A surface that mixes acidic and basic side chains with hydrophobic ones poses an awkward chemical problem: a binder has to cover the greasy parts while compensating the polar groups it takes out of water. Here that surface was a patch of helices and loops on formylmethanofuran dehydrogenase subunit d from Methanothrix, and the binder was an antibody Fv. All structures and outcomes below came from computation, and none was measured.

Target sequence: MAVDVKVVTYRDIFQYGAEKMGLHSEEYLRLSASIILDKGDMASLGIAEGGKVLLENELNRIVVNATASADKPHPGLAFMIKSPWSNQLEGDESCPAGASGFRGIRAVVSPSSEGITQMDEILQRLRA

Starting design: VH: QVQLVQSGAEVKKPGASVKVSCKGSGYTSDYFLLHWVRQAPGQRLEWIGEILVVDGLTRYNQKFKGRVTLTVDISASTAYMELSSLRSEDTAVYYCARSRPREGGMSIWGQGTLVTVSS VL: DVVMTQSPLSLPVTPGEPASISCRSSQSLVYSKGKNLLNWYLQKPGQSPQLLIYGASNRASGVPDRFSGSGSGTDFTLKISRVEAEDVGVYYCMQPIQLLNTFGQGTKVEIK

Here is the predicted structure of the unmutated complex.
């Protein structure tokens, strides 16, 4: 079971405070390793509130918590805080935005039993 | 193409400090590690440290801890390595290099900055 | 600190012939099951280093397929199936274990 999404990233003022508490803090992880999905898309995936999902595209893969959107239905659209997690799936800034047109993220969402991708794993990907 | 452009060569006396700049792109929106590596004449590459650009988290080779400071000026898209209490053995070419999410290691390198420490 | 030891330190080669460079680490470079954190760099004369291989066996973008990496644990090998004149330079292995980055001594590859 899988759903194709466009992921819109945004900055959150509470995330700014969590970054100052440290990159390995539980609060930073909770805010950053999370995706807001359309309720219908969550139902199609068979996952409950707080369930884990795999986000994957040709660039990379991450496992995050899923939260149901309280907004009007927006199938195929999802929201994530701009962070090292969402950045794993995002194209390099050196790529011309005009050439691709879209600066957001395209990914496939599926249920996952894997653990949430940790900050140490992301740092290791950056180091390796 | 992403490039890292470093400041020009420097000649310093023992005991002075040097600050090498590394101008690039993506410093405001991309999460990546910027590394500093040096190479003394005829010697191997030697890792100095790294900085996570957006957040400023640093990690230093213990050999240089206490004498090296890595910083980033996000608004100027420029990273800096400052090395203090210079000695003649600090004479080297200093490189900045960055990582990428899709490709491990130090994928993009600056052109290098020669720092000469002599009396 | 992890010590990286390369062999040989000097490798004269004839174009068209294969070449092989060994890298040994003082500690295992296994990060997770099946993943070894070992990178190879080439520094051509007068140039900045360039990434050849990451994760022991993955070729970096734009690297010709005559370059291959292998090995696990503490023993790693870089092979060049057919050396070309443009392959001269110093080859470095490097370990990017989570807290440390350490280069080997370098192997100078030059035409006989």
């Amino acid at each position: 079971m899988a759903v194709d999404v466009k992921v819109v990233t945004y900055r959150d003022i509470f995330q700014y405070g969590a970054e100052k508490m440290g990159l390995h803090s539980e609060e930073y992880l909770r805010l950053s390793a999370s995706i807001i999905l359309d309720k219908g898309d969550m139902a199609s995936l068979g996952i409950a509130e707080g369930g884990k999902v795999l986000l994957e595209n040709e660039l990379n893969r991450i496992v995050v918590n899923a939260t149901a959107s309280a907004d009007k239905p927006h199938p195929g659209l999802a929201f994530m805080i701009k962070s090292p997690w969402s950045n794993q799936l995002e194209g390099d800034e050196s790529c011309p935005a005009g050439a691709s047109g879209f600066r957001g993220i395209r990914a496939v969402v599926s249920p996952s039993s894997e653990g949430i991708t940790q900050m140490d794993e992301i740092l290791q990907r950056l180091r390796a | 193409q992403v490039q890292l452009v470093q400041s020009g060569a420097e000649v310093k006396k023992p005991g002075a400090s040097v600050k090498v700049s590394c101008k690039g792109s993506g410093y405001t929106s991309d999460y990546f590690l910027l590394h500093w590596v040096r190479q003394a004449p005829g010697q191997r590459l030697e890792w100095i440290g790294e900085i996570l650009v957006v957040d400023g988290l640093t990690r230093y080779n213990q050999k240089f801890k206490g004498r090296v400071t890595l910083t980033v000026d996000i608004s100027a898209s420029t990273a800096y390595m400052e090395l203090s209490s210079l000695r003649s053995e600090d004479t080297a070419v200093y490189y900045c290099a960055r990582s990428r999410p899709r490709e491990g290691g130090m994928s993009i390198w600056g052109q290098g900055t020669l720092v000469t420490v002599s009396s | 600190d992890v010590v990286m030891t390369q062999s040989p330190l000097s490798l004269p080669v004839t174009p068209g012939e294969p070449a092989s460079i060994s890298c040994r680490s003082s500690q295992s470079l296994v990060y997770s099951k099946g993943k070894n954190l070992l990178n190879w760099y080439l520094q051509k004369p007068g140039q900045s280093p360039q990434l050849l291989i990451y994760g022991a066996s993955n070729r970096a973008s734009g690297v010709p397929d005559r370059f291959s990496g292998s090995g696990s644990g503490t023993d790693f090998t870089l092979k060049i199936s057919r050396v070309e004149a443009e392959d001269v330079g110093v080859y470095y292995c490097m370990q990017p274990i989570q807290l440390l980055n350490t280069f080997g001594q370098g192997t100078k590859v030059e035409i006989k």

HC and LC mark the binder's heavy and light chains, each numbered sequentially rather than by an antibody scheme.

The first step put isoleucine in place of HC Gly105, in CDR-H3. The starting design had no reliable docked position, so the glycine had no assignable partners. Against the target, this swap made for a worse predicted binder. The variant also failed to settle, leaving no contacts to explain the loss, and the start remained the current lead.

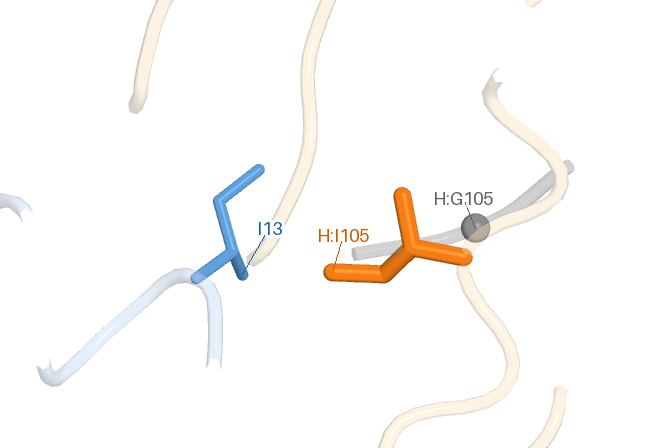
Isoleucine (orange) in place of HC Gly105 (gray), with target Ile13 (blue) and the old binder laid onto the new pose. Here and below, any dashes link polar atoms that lie close in one sampled model; the description keeps to bonds found in a majority of the models.

The next step put valine in place of LC Pro96, in CDR-L3, whose partners were likewise undefined. Relative to the current lead, predicted binding improved greatly. The Fv now docked convincingly, with the valine against target Arg127 and Ala128. Removing proline's backbone constraint may have let the loop fit a small hydrophobic group against the end of the target chain. The valine was carried forward.

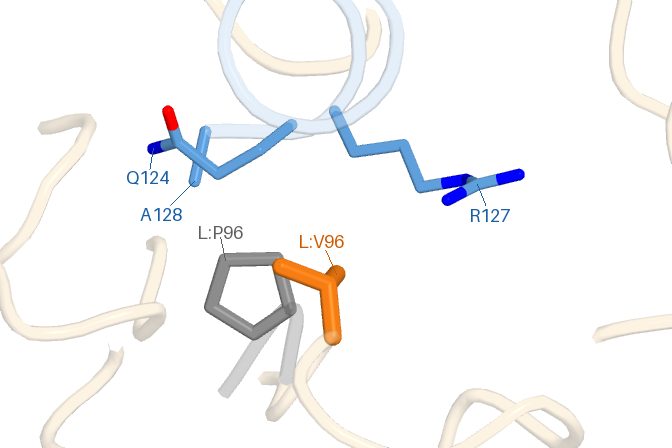
Valine in place of LC Pro96, with target Gln124, Arg127 and Ala128.

Glutamine was then tried in place of HC Tyr31, in CDR-H1. The tyrosine lay against target Lys82, Ser83, Pro84 and Asn87, hydrogen-bonding to the Lys82 backbone and, through its own backbone, to Asn87. The computed verdict was a probable loss in affinity. Glutamine kept only the packing with Pro84 and Asn87, suggesting that a flexible amide could not replace the broad ring and its hydroxyl. Tyrosine stayed.

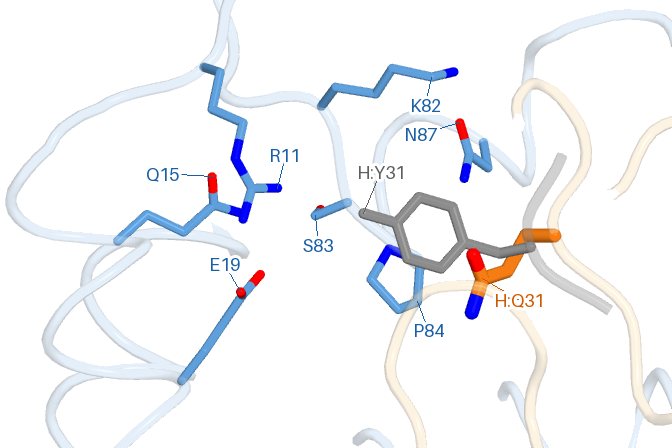
Glutamine in place of HC Tyr31, with target residues including Lys82, Ser83, Pro84 and Asn87.

Aspartate went in place of HC Glu103, a CDR-H3 residue that only grazed target Arg125. This made for a far worse binder in the prediction, and was dropped. The charge was unchanged and the side chain just one methylene shorter, yet the complex lost its defined arrangement. So faint a contact did not explain so large an effect.

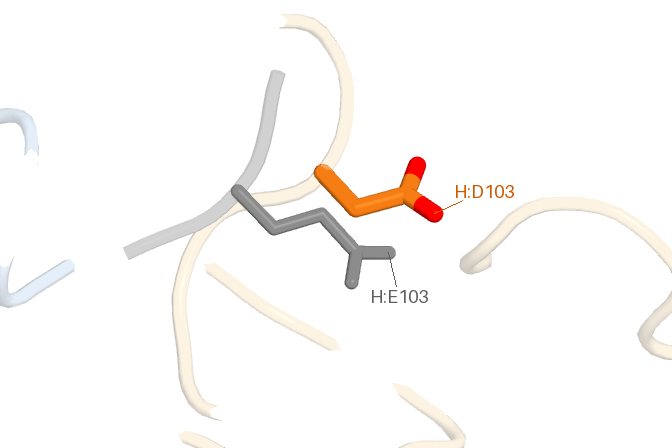
Aspartate in place of HC Glu103, with no target residue near enough to draw.

Next came tyrosine in place of HC Gly105, which in the current lead made main-chain hydrogen bonds with the backbone of target Leu126 and Arg127. Modelled binding deteriorated sharply, and glycine was retained. The variant had no dependable pose. Backbones that approached so closely probably left no room for a bulky side chain, or needed a conformation that glycine adopts most easily.

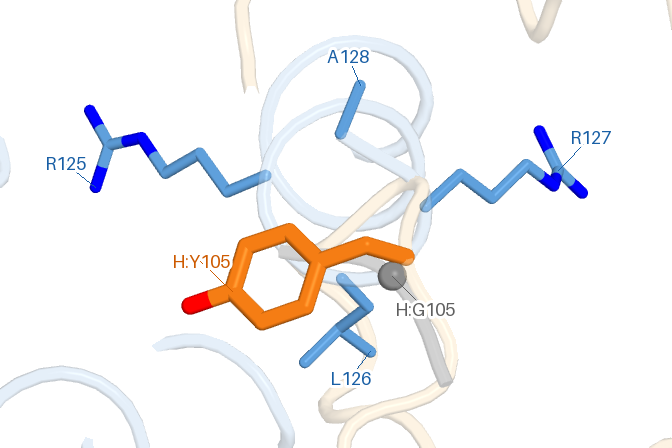
Tyrosine in place of HC Gly105, laid onto the earlier design's pose, with target Arg125 through Ala128.

Another step set phenylalanine in place of HC Glu103, with its glancing touch on target Arg125. The prediction read as a large loss in affinity, and the swap was discarded. Docking again became uncertain. Since both a shorter acid and an aromatic ring fared badly, glutamate's reach and charge may together have supported the loop's shape, though the contacts did not establish this.

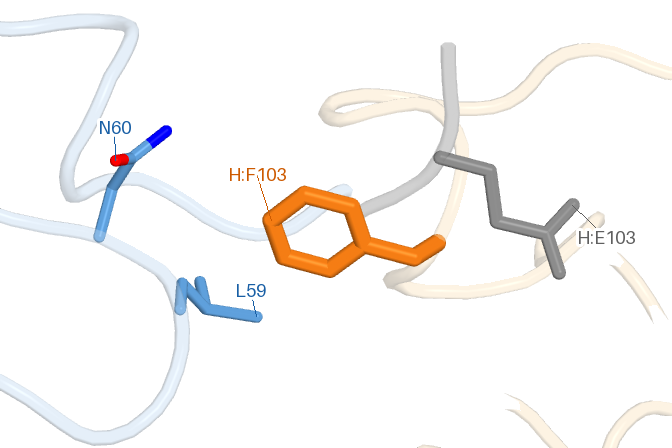
Phenylalanine in place of HC Glu103, with target Leu59 and Asn60.

In CDR-L1, aspartate was put in place of LC Tyr31, which rested on target Gln124. The result was a worse predicted binder, so the current lead stood. Aspartate found no lasting partner. Elsewhere contacts shifted: HC Leu57 reached target Leu123, for example, while HC Gly105 lost its hydrogen bond to target Leu126. Repulsion from nearby target Asp120 and Glu121 was a plausible cause.

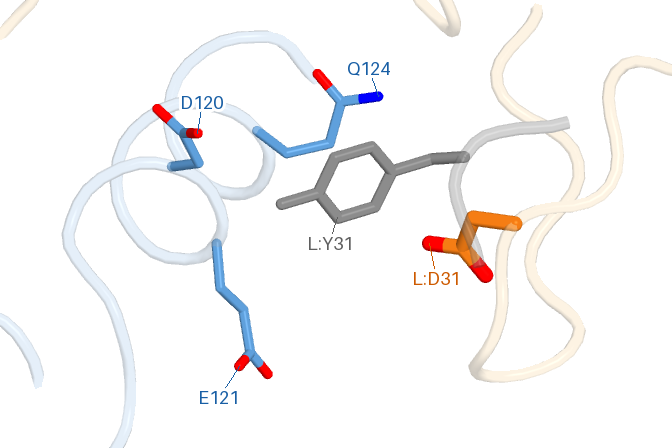
Aspartate in place of LC Tyr31, with target Asp120, Glu121 and Gln124.

Isoleucine then went in place of HC Tyr31, the ring covering target Lys82 through Pro84 and Asn87. Relative to the current lead, computed binding deteriorated, and tyrosine was kept. Isoleucine still met Ser83, Pro84 and Asn87, but the hydrogen bonds and the Lys82 contact disappeared, as did some HC packing on target Leu126 and Arg127. Hydrophobic bulk alone was apparently insufficient.

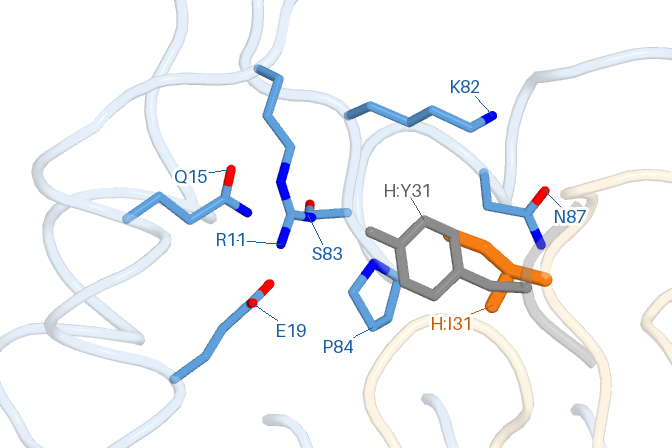
Isoleucine in place of HC Tyr31, with target residues including Lys82, Ser83, Pro84 and Asn87.

Lysine was tried in place of HC Arg100, a CDR-H3 residue salt-bridged to target Asp92. The model indicated probably no real difference, and arginine remained. Lysine gave up the bridge and merely brushed target Leu126. The ion pair may have been worth little, as often happens when the cost of shedding water offsets the attraction.

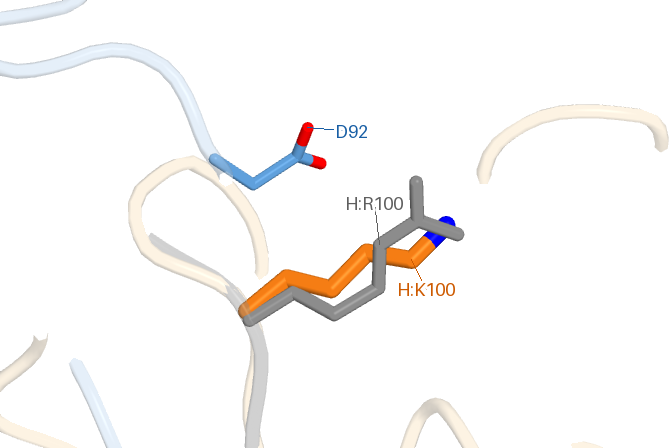
Lysine in place of HC Arg100, with target Asp92.

One position along, lysine went in place of HC Pro101, which leaned on target Asp92. Against the target, this made for a better predicted binder. The lysine lay along target Asn87 and hydrogen-bonded to the backbone of target Glu90 and Gly91. Its long, amine-tipped side chain probably reached carbonyl oxygens to which proline could donate nothing. This variant became the current lead.

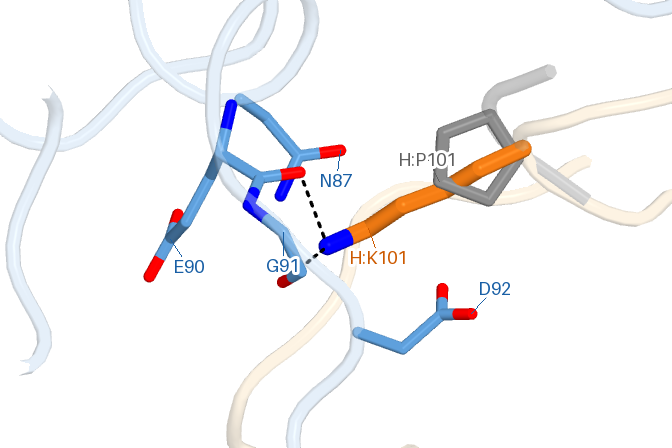
Lysine in place of HC Pro101, with target Asn87, Glu90, Gly91 and Asp92.

The following step put asparagine in place of LC Tyr31, still resting on target Gln124. Predicted binding improved over the current lead, and the swap was kept. Asparagine hydrogen-bonded to Gln124, while LC Lys33 gained contact with target Glu121 and LC Lys35 met target Ala128, bonding to its backbone. A small neutral amide seemingly let the loop settle closer without aspartate's charge penalty, although aspartate had been tested before HC Lys101 was present.

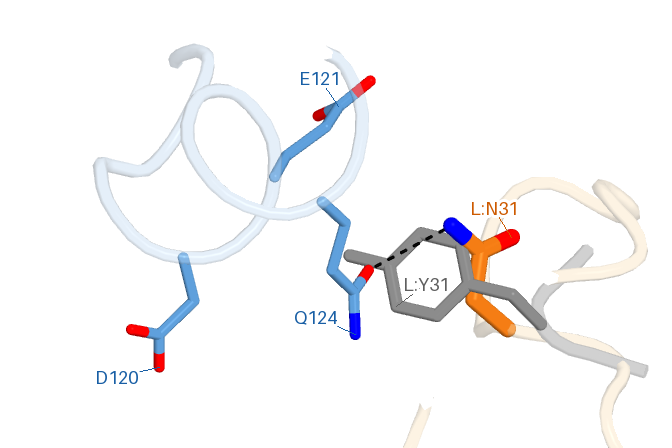
Asparagine in place of LC Tyr31, with target Asp120, Glu121 and Gln124.

In CDR-H2, glutamate went in place of HC Arg59, which pressed against target Arg127 despite their shared positive charge. The computed reading was probably no real change in affinity, so arginine stayed. Glutamate only skimmed target His24 and Arg127, and LC Lys35 let go of target Ala128. Any relief of repulsion may have been cancelled by the lost contacts.

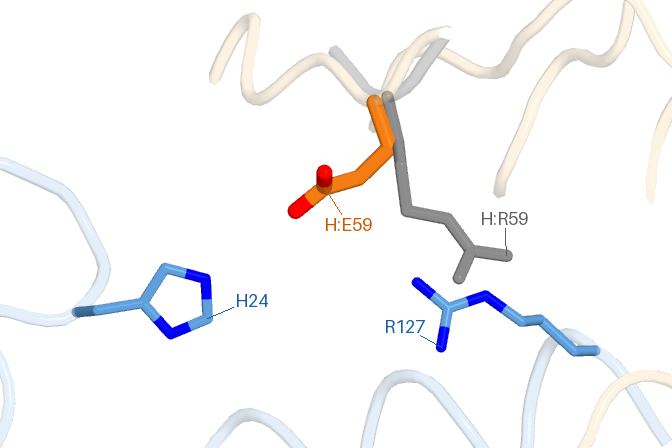
Glutamate in place of HC Arg59, with target His24 and Arg127.

Histidine was put in place of HC Leu33, a CDR-H1 residue nestled against target Leu126. This made for a far worse modelled binder and was rejected. No trustworthy docking survived. A rigid, polar imidazole was presumably a poor fit where two leucines had met.

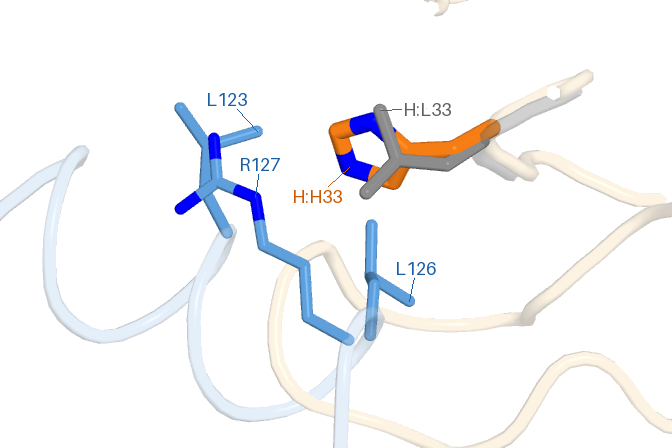
Histidine in place of HC Leu33, laid onto the earlier design's pose, with target Leu123, Leu126 and Arg127.

Proline went in place of HC Gly104, in CDR-H3, which had only marginal contact with target Arg125 through Ala128. Relative to the current lead, predicted binding persisted about unchanged, and proline was not adopted. Its ring sat against target Leu126 and Ala128, and gains elsewhere included a salt bridge from LC Lys33 to target Glu114. However, hydrogen bonds to target Lys82, Gly91 and Ala128 were lost, so the changes plausibly balanced out.

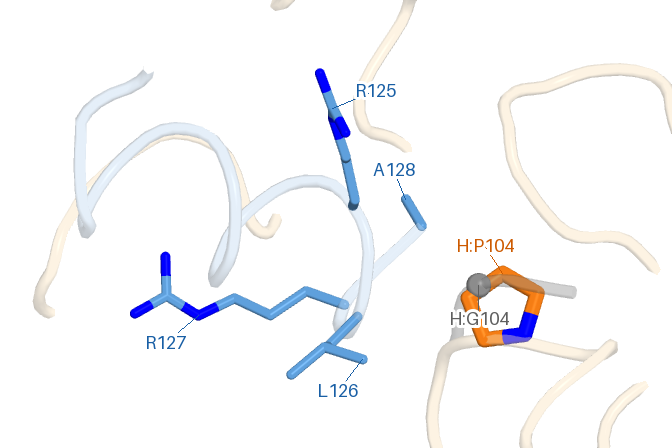
Proline in place of HC Gly104, with target Arg125 through Ala128.

The best design overall carried LC Val96, HC Lys101 and LC Asn31. It had a confidently modelled interface and was predicted to bind far better than the start.

Final design: VH: QVQLVQSGAEVKKPGASVKVSCKGSGYTSDYFLLHWVRQAPGQRLEWIGEILVVDGLTRYNQKFKGRVTLTVDISASTAYMELSSLRSEDTAVYYCARSRKREGGMSIWGQGTLVTVSS VL: DVVMTQSPLSLPVTPGEPASISCRSSQSLVNSKGKNLLNWYLQKPGQSPQLLIYGASNRASGVPDRFSGSGSGTDFTLKISRVEAEDVGVYYCMQVIQLLNTFGQGTKVEIK

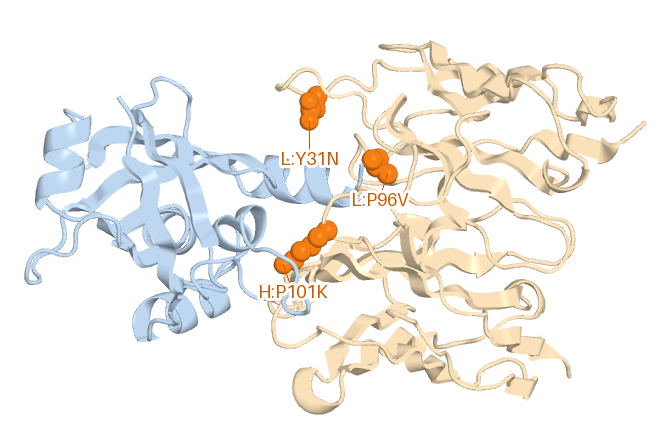
The whole final complex, with the target pale blue, the binder pale orange and side chains differing from the start as orange spheres.

Taken together, the predictions favored a close grip on target Leu123 through Ala128. Aliphatic side chains supplied much of the packing: HC Leu52 on Leu123, HC Leu33 on Leu126 and LC Val96 on Arg127. HC Glu50 paired with the charge of target Arg127, while HC Gly105 and LC Lys35, Asn39 and Gly55 bonded to the target backbone. Around this core, the models preferred a neutral amide at LC position 31 for target Gln124, a hydroxyl-bearing ring at HC position 31 for the patch around target Lys82 and Asn87, and a long hydrogen-bond donor at HC position 101 for target Glu90 and Gly91. They disfavored proline at LC position 96, an acid at LC position 31, bulk at HC position 105, a polar ring at HC position 33, and both replacements tried for HC Glu103, even though that glutamate scarcely met the target.